User: The target is ecotin, from Enterobacterales: MNRATIAGWVLTGISGLFALSASANDSLKAYPTTLPGLHRHVIQLPTLANEADQQVELIIGKEEQVDCNATSLLGTLTTETVKGWGYDYYQVAIKPGRLSTKMACVPNTKKKRFITLPLDTAQRFIRYNSKLPIVVYAPQEIAINYRIWQAKSAVMTAEQK
The starting design is a 78-residue minibinder: DPGLLVDPKMQPDGSLVVELGNPELPPEDQRAVPLSVEEDGDTWTIVVAFRARPPRTYRIVLRRDGDTFRTVSVERLN

Structure prediction before any mutation:
């Protein structure tokens, strides 16, 4: 009475890299929870296959009653480095004044608008990186908004004229 | 040559609005970016850039004079 024994389990070595997951807050432990007079805002970006083709636009501002002129906050956005860690964070300082254009408006015509802190291109756009949070400290009344920009994949060639 | 018009105006609530007009730029490029703002006593120094190629940059010095501000200087940096 012959029993065929199937011997031989081919063990495909699955390297189970059980990566020790840092807790959700471990990436933020190096950043102060607050700074004097400022509140911490955190942007955490999802992982994408094409992160190098994307930028994060910062949109910093508040609602304010304004006329037909384009009105802007006065202030600065500065880049700071967490001491001993090399991580960057951003700090918003708002001055009590405003910049405005110089247009004649219909009298008594103010509307609530979201006015921004204007930024130059280097400040306005941050490289998309899902491995690092974007951390911004700002005064209580200031909103930190953002928008994702994506480059089209086609590379065009300039004409020789 | 005063290329940039600077008109500091005090609001009824005591806040300052600095009105800027650049006659060399079209209406769509009149919004300025504040690159720096320094306040030292009664003197404010504001550096602004207007969208152009290359960006047009100005240093504006304002001084508080009682209940108003006056423009001390406007200098084009580039």
How does it sit?

Advisor: Its second strand pairs with an ecotin strand, with binder Leu16, Val18 and Leu20 making backbone hydrogen bonds to target Arg98 and Ser100. Binder Asp7 and Glu19 form salt bridges with target Lys102, while the third and fourth strands cover a largely nonpolar surface that includes ecotin's Leu74, Pro96, Leu99 and Pro118. All structures and outcomes here come from computational prediction, and none from an assay.

User: In the binder, does Leu20 to Phe with Arg31 to Thr bring about stronger predicted binding?

Advisor: Leu20 pairs with target Ser100, and Arg31, in a loop, hydrogen-bonds to target Ser72 and Thr116. Predicted binding weakens greatly, so the starting design remains the parent, the best design so far. No reliable pose emerges. The ring may crowd the paired strands, but neither substitution can be blamed alone.

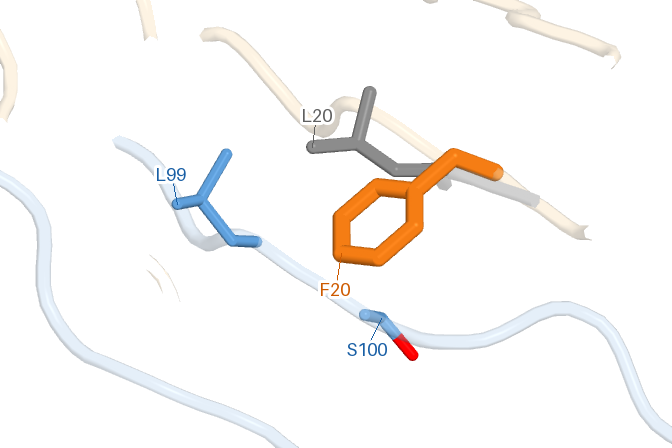
Leu20 to Phe beside target Leu99 and Ser100, with the old side chain gray, the new one orange and target residues blue. Throughout, dashed lines are the polar contacts of just the one model drawn; a bond that most other predictions lack is treated as absent in the text.

User: If Arg31 to Asn and Val33 to Trp were the only differences from the parent, would modelled binding remain the same?

Advisor: Arg31 bonds to target Ser72 and Thr116, and Val33, on strand three, rests on target Pro118 and Leu119. Binding is predicted to decrease. Asn31 only grazes target Ala70 and Thr101, and Trp33 keeps just Pro118. Asparagine is probably too short to make arginine's hydrogen bonds.

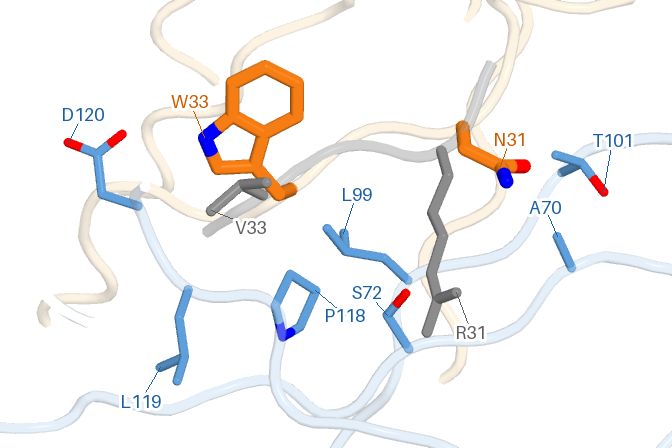
Arg31 to Asn and Val33 to Trp near target Ala70, Ser72, Thr101 and Pro118.

User: How would you characterise the impact of Ala32 to Glu, Leu35 to Ser and Trp44 to Leu on the bound state?

Advisor: Ala32 in the loop and Leu35 on strand three hardly reach ecotin, while Trp44 on strand four lies against its Pro96. The modelled bound state is destabilised. The binder shifts, Ser35 makes backbone bonds to target Leu119 and Asp120, and Glu32 stays marginal. Leu44 loses the Pro96 contact, which may contribute, though the effects cannot be separated.

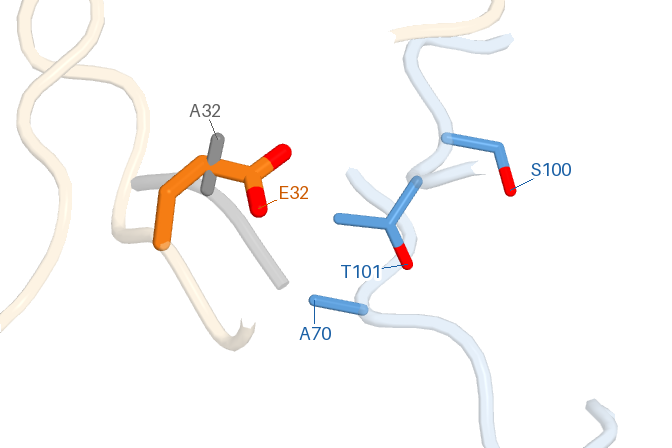
Ala32 to Glu near target Ala70, Ser100 and Thr101, with the old binder laid onto the new pose.

User: Does Arg31 to Asn with Val37 to Gln do anything to computed binding at all?

Advisor: Arg31 has its loop hydrogen bonds, and Val37, on strand three, sits against target Leu74 and Lys95. The pair weakens predicted binding. Asn31 meets target Met103, and Gln37 bonds to the backbone of target Gly75 and Pro118. However, the binder shifts and loses Asp7's salt bridge and Leu20's backbone bond, which probably outweighs those gains.

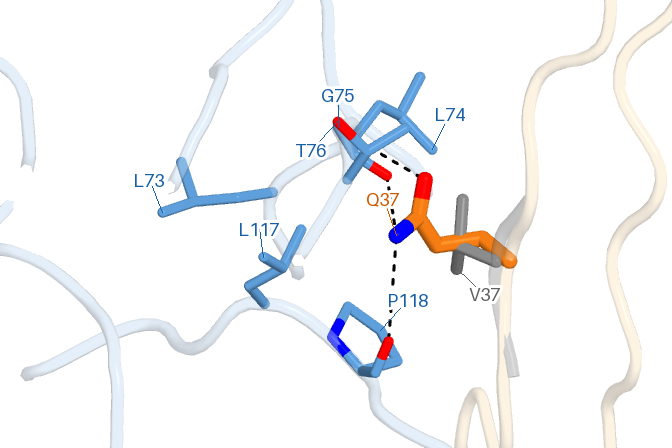
Val37 to Gln near target Leu74, Gly75 and Pro118, with the old binder laid onto the new pose.

User: Do Glu39 to Gln and Ile46 to Leu give stronger predicted binding than the parent's?

Advisor: Glu39, on strand three, has no lasting contact, and Ile46, on strand four, touches target Leu74. Predicted binding is stronger, and this mutant becomes the parent. Gln39 stays free, Leu46 still meets Leu74, and binder Asp7 now also leans on target Lys102. These small differences do not clearly explain the gain.

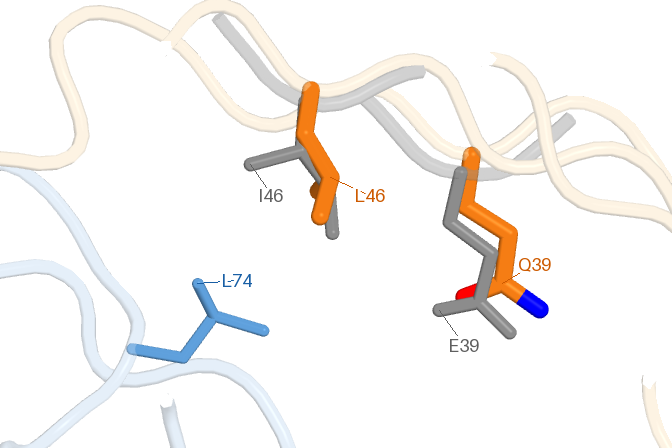
Ile46 to Leu and Glu39 to Gln, with target Leu74.

User: Would modelled binding stay the same with Leu16 to Trp, Leu20 to Tyr and Val33 to Tyr?

Advisor: The leucines pair with target Arg98 and Ser100, and Val33 covers target Pro118 through Asp120. Computed binding decreases. Trp16 adds packing around target Leu74 and Pro96, and Tyr20 along target Leu99 through Thr101, but Tyr33 and binder Leu46 lose their hold. The large rings may gain contacts at the expense of fit elsewhere.

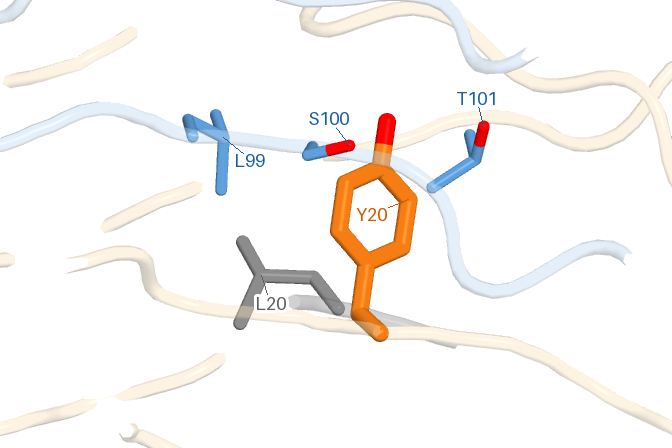
Leu20 to Tyr beside target Leu99, Ser100 and Thr101.

User: How does Gln30 to Asn affect the bound state?

Advisor: Gln30, in the loop, only brushes target Thr101. The predicted bound state is strongly destabilised. Asn30, one methylene shorter, brushes the same residue, so the contacts do not explain the drop.

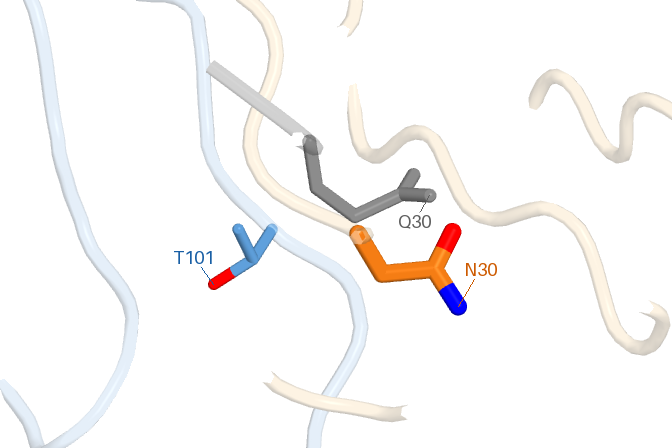
Gln30 to Asn beside target Thr101.

User: Do Val33 to Trp and Val37 to Met do anything to computed binding?

Advisor: Val33 lies over the stretch beginning at target Pro118, and Val37 against target Leu74 and Lys95. Together the substitutions weaken predicted binding severely, leaving no dependable pose. Both new residues are hydrophobic, so size or shape is the likelier problem.

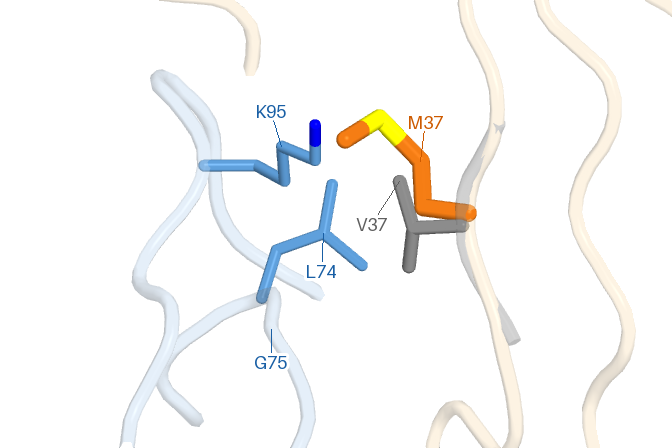
Val37 to Met near target Leu74, Gly75 and Lys95, with the mutant laid onto the parent's pose.

User: Does stronger predicted binding result from Val17 to Tyr, Pro34 to Tyr and Val37 to Gln?

Advisor: Val17, on strand two, skims target Arg98 and Ser100. On strand three, Pro34 nestles against target Leu99 and Pro118, and Val37 against Leu74 and Lys95. Binding is predicted to be far weaker, and the binder cannot be placed with confidence. Larger, more polar residues on strand three may fit that nonpolar patch poorly.

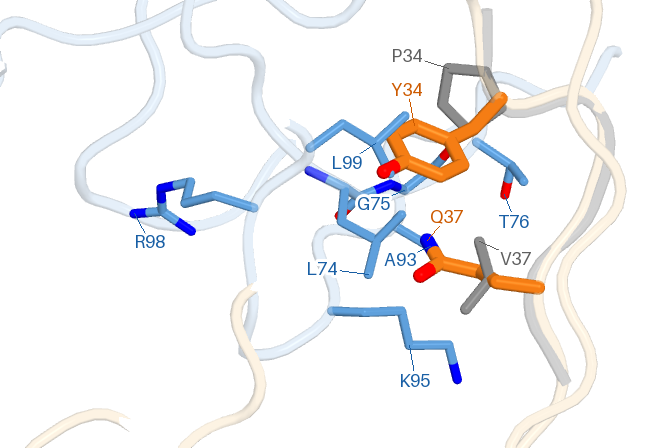
Pro34 to Tyr and Val37 to Gln near target Leu74, Lys95 and Leu99, laid onto the parent's pose.

User: If Leu20 to Ser were the only difference, would modelled binding remain the same?

Advisor: Leu20 bonds through its backbone to target Ser100. Predicted binding falls sharply. Ser20 keeps that bond, which points to the side chain: an aliphatic group probably supports the strand beside ecotin in a way that small, polar serine cannot.

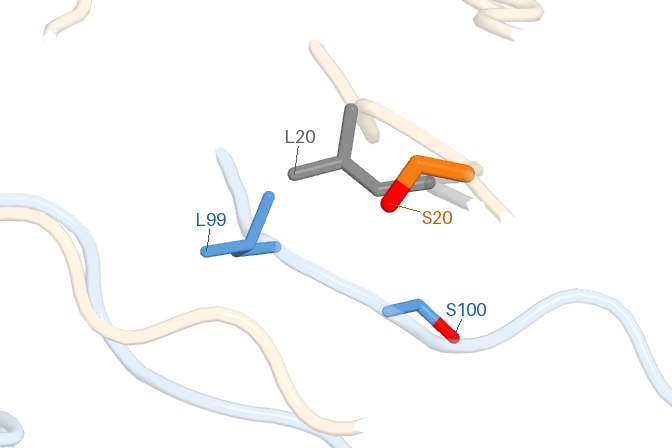
Leu20 to Ser beside target Leu99 and Ser100.

User: What is the impact of Glu19 to Thr, Leu35 to Asn and Val37 to Asn on the bound state?

Advisor: Glu19, on strand two, forms a salt bridge with target Lys102, Leu35 grazes target Thr76 and Asp120, and Val37 meets target Leu74 and Lys95. The modelled complex is greatly destabilised, with no trustworthy pose. Removing a charge and two nonpolar side chains offers several possible causes.

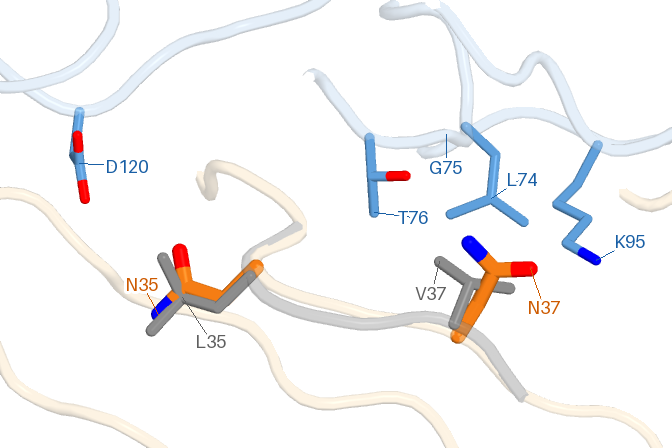
Val37 to Asn and Leu35 to Asn near target Leu74, Thr76, Lys95 and Asp120, laid onto the parent's pose.

User: Do Leu20 to Val, Val33 to Leu and Val72 to Ala change computed binding at all?

Advisor: Leu20 pairs with target Ser100, Val33 covers target Pro118 through Asp120, and binder Val72, on strand six, has no stable contact. The predicted effect is about neutral, so the parent stays. Val20 gains packing against target Leu99 and a backbone bond to Lys102, while Leu33 keeps only Pro118 and binder Leu46 leaves target Leu74. Gains and losses may cancel.

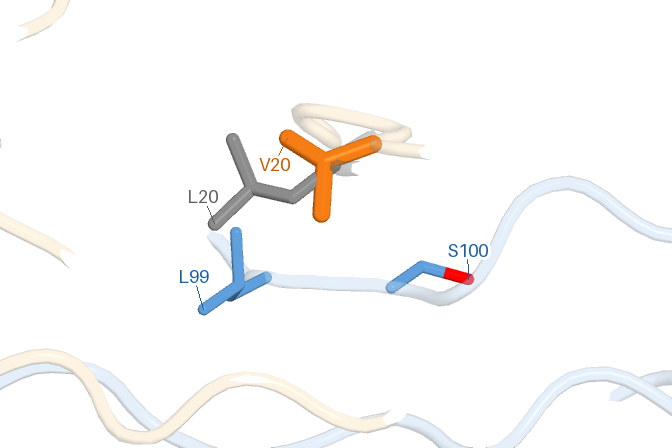
Leu20 to Val beside target Leu99 and Ser100.

User: Does Pro34 to Val bring about stronger predicted binding than the parent's?

Advisor: Pro34 sits against target Leu99 and Pro118. Predicted binding weakens greatly, and no reliable pose remains. Since valine is also small and nonpolar, proline's ring shape or backbone constraint is probably what matters.

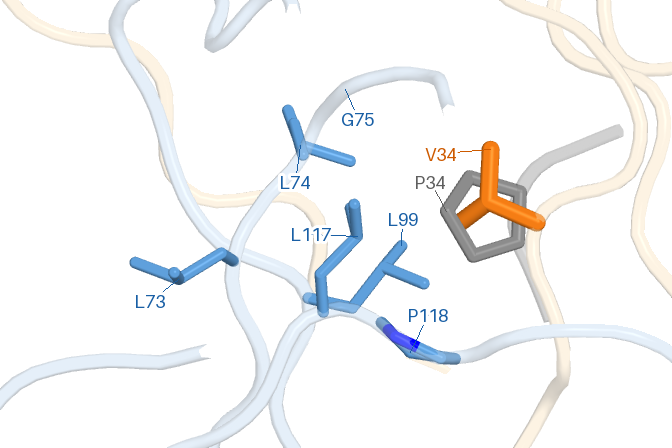
Pro34 to Val near target Leu74, Leu99 and Pro118.

User: If Arg31 to Ile were the only difference from the parent, would modelled binding remain the same?

Advisor: In this parent, Arg31 rests against target Ala70. Predicted binding increases, and this mutant is the new parent. Ile31 reaches target Pro118, suggesting that a branched hydrophobic group suits this surface better than a long charged one. The gain comes despite binder Arg51 now lying near the like charge of target Arg124.

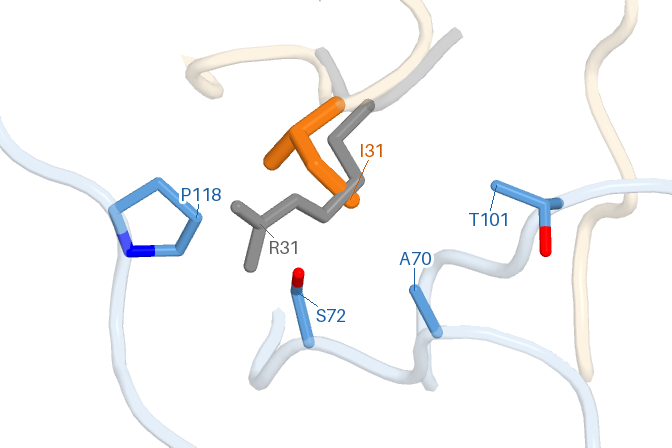
Arg31 to Ile near target Ala70, Ser72, Thr101 and Pro118.

User: How would you characterise the impact of Leu16 to Pro, Leu20 to Val and Ala32 to Pro?

Advisor: The leucines pair with target Arg98 and Ser100, while Ala32 scarcely reaches target Leu99 and Pro118. The predicted bound state is stabilised, and all three substitutions enter the parent. Pro16 keeps its backbone bond, Val20 again adds target Leu99 and Lys102, and Pro32 lies along Leu99 through Thr101. A closer fit along ecotin's strand plausibly outweighs losing Glu19's salt bridge and the Pro118 contacts of Ile31 and Val33, though no single substitution can take the credit.

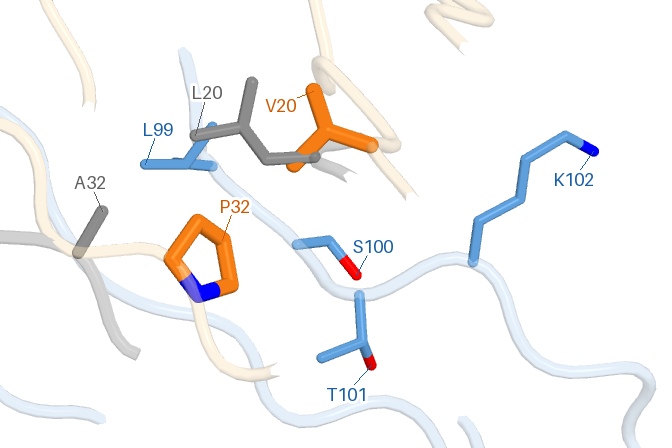
Leu20 to Val and Ala32 to Pro along target Leu99 through Lys102.

User: Do Leu5 to Thr, Pro16 to Leu and Pro34 to Glu do anything to computed binding?

Advisor: Leu5, on strand one, touches target Lys102, Pro16 pairs with target Arg98, and Pro34 sits among target Leu74, Leu99 and Pro118. Predicted binding weakens greatly. In a different pose, Leu16 bonds to Arg98 and Ser100, while Thr5 and Glu34 make no lasting contact. A charge at position 34 probably suits the nonpolar patch badly.

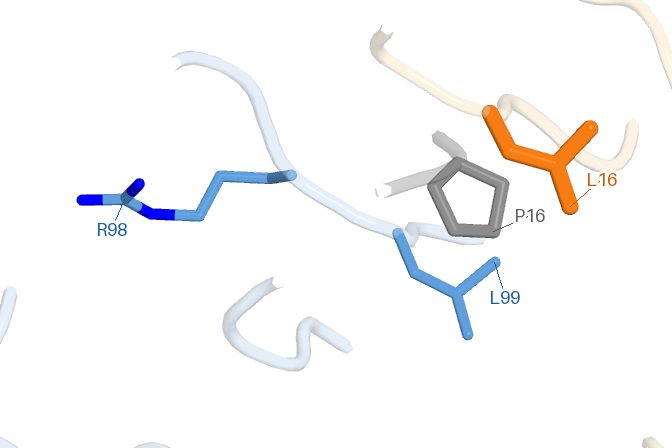
Pro16 to Leu near target Arg98 and Leu99, with the old binder laid onto the new pose.

User: Does Leu5 to Ile give stronger predicted binding?

Advisor: Leu5 leans on target Lys102. Predicted binding roughly matches that of the parent, which is kept. Ile5 makes the same contact, so the isomers seem interchangeable here, and the return of Glu19's salt bridge brings no evident gain.

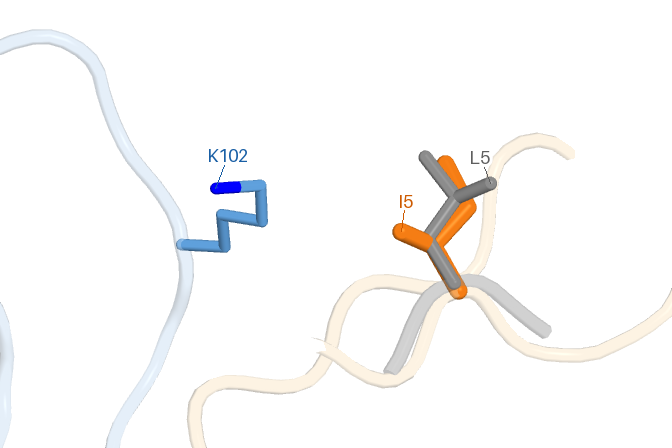
Leu5 to Ile beside target Lys102.

User: With only Val17 to Phe and Trp44 to Val, would modelled binding remain the same?

Advisor: Val17 rests on target Arg98, and Trp44 on target Pro96. Binding is expected to stay about the same, so the parent stands. Phe17 spreads over target Thr71, Arg98 and Ser100, perhaps compensating for Val44 losing contact.

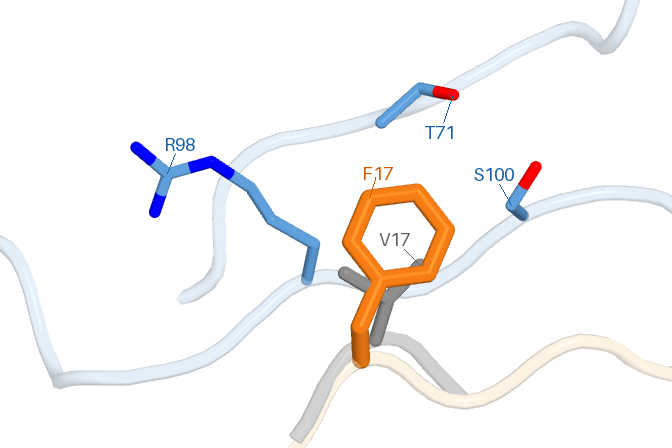
Val17 to Phe beside target Thr71, Arg98 and Ser100.

User: What do Pro16 to His and Pro34 to Tyr do to the bound state?

Advisor: Pro16 pairs with target Arg98, and Pro34 meets target Leu74, Leu99 and Pro118. The modelled bound state is heavily destabilised. The pose changes, with His16 bonding to the backbone of target Arg98 and Ser100 and Tyr34 making no lasting contact. Losing Pro34 is again a likely cause.

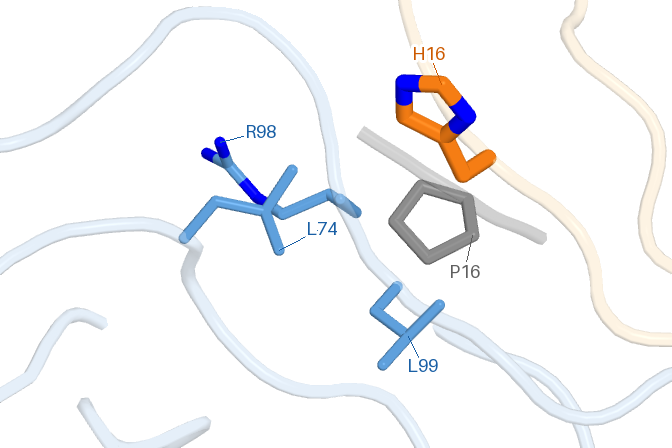
Pro16 to His near target Leu74, Arg98 and Leu99, with the old binder laid onto the new pose.

User: Which design is best overall?

Advisor: The predictions favor this one: DPGLLVDPKMQPDGSPVVEVGNPELPPEDQIPVPLSVEQDGDTWTLVVAFRARPPRTYRIVLRRDGDTFRTVSVERLN
It carries Leu16 to Pro, Leu20 to Val, Arg31 to Ile, Ala32 to Pro, Glu39 to Gln and Ile46 to Leu. Its predicted binding is far stronger than the starting design's, with a confidently modelled interface.

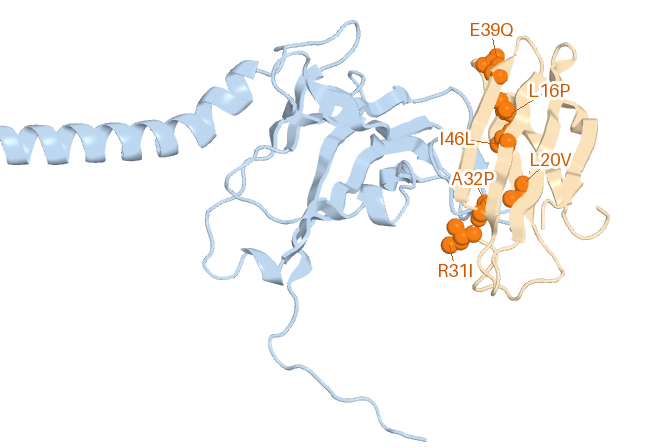
The final complex, with ecotin pale blue, the binder pale orange and side chains that differ from the start as orange spheres.

User: What does ecotin want from a binder?

Advisor: The predictions favor backbone pairing from binder positions 16, 18 and 20 to target Arg98, Ser100 and Lys102, with compact nonpolar residues around target Leu99: binder Val18, Val20, Pro32, Pro34 and Val48. They favor isoleucine at 31 and valine at 37, the latter against target Leu74. At the edges, binder Leu5 and Asp7 offer target Lys102 packing and an opposite charge, and Trp44 covers target Pro96.

They disfavor replacing Pro34, putting serine at 20 and shortening Gln30 to asparagine. Aromatics at 20 or 33 and longer or polar residues at 37 also look unfavorable, though that evidence comes only from combined substitutions.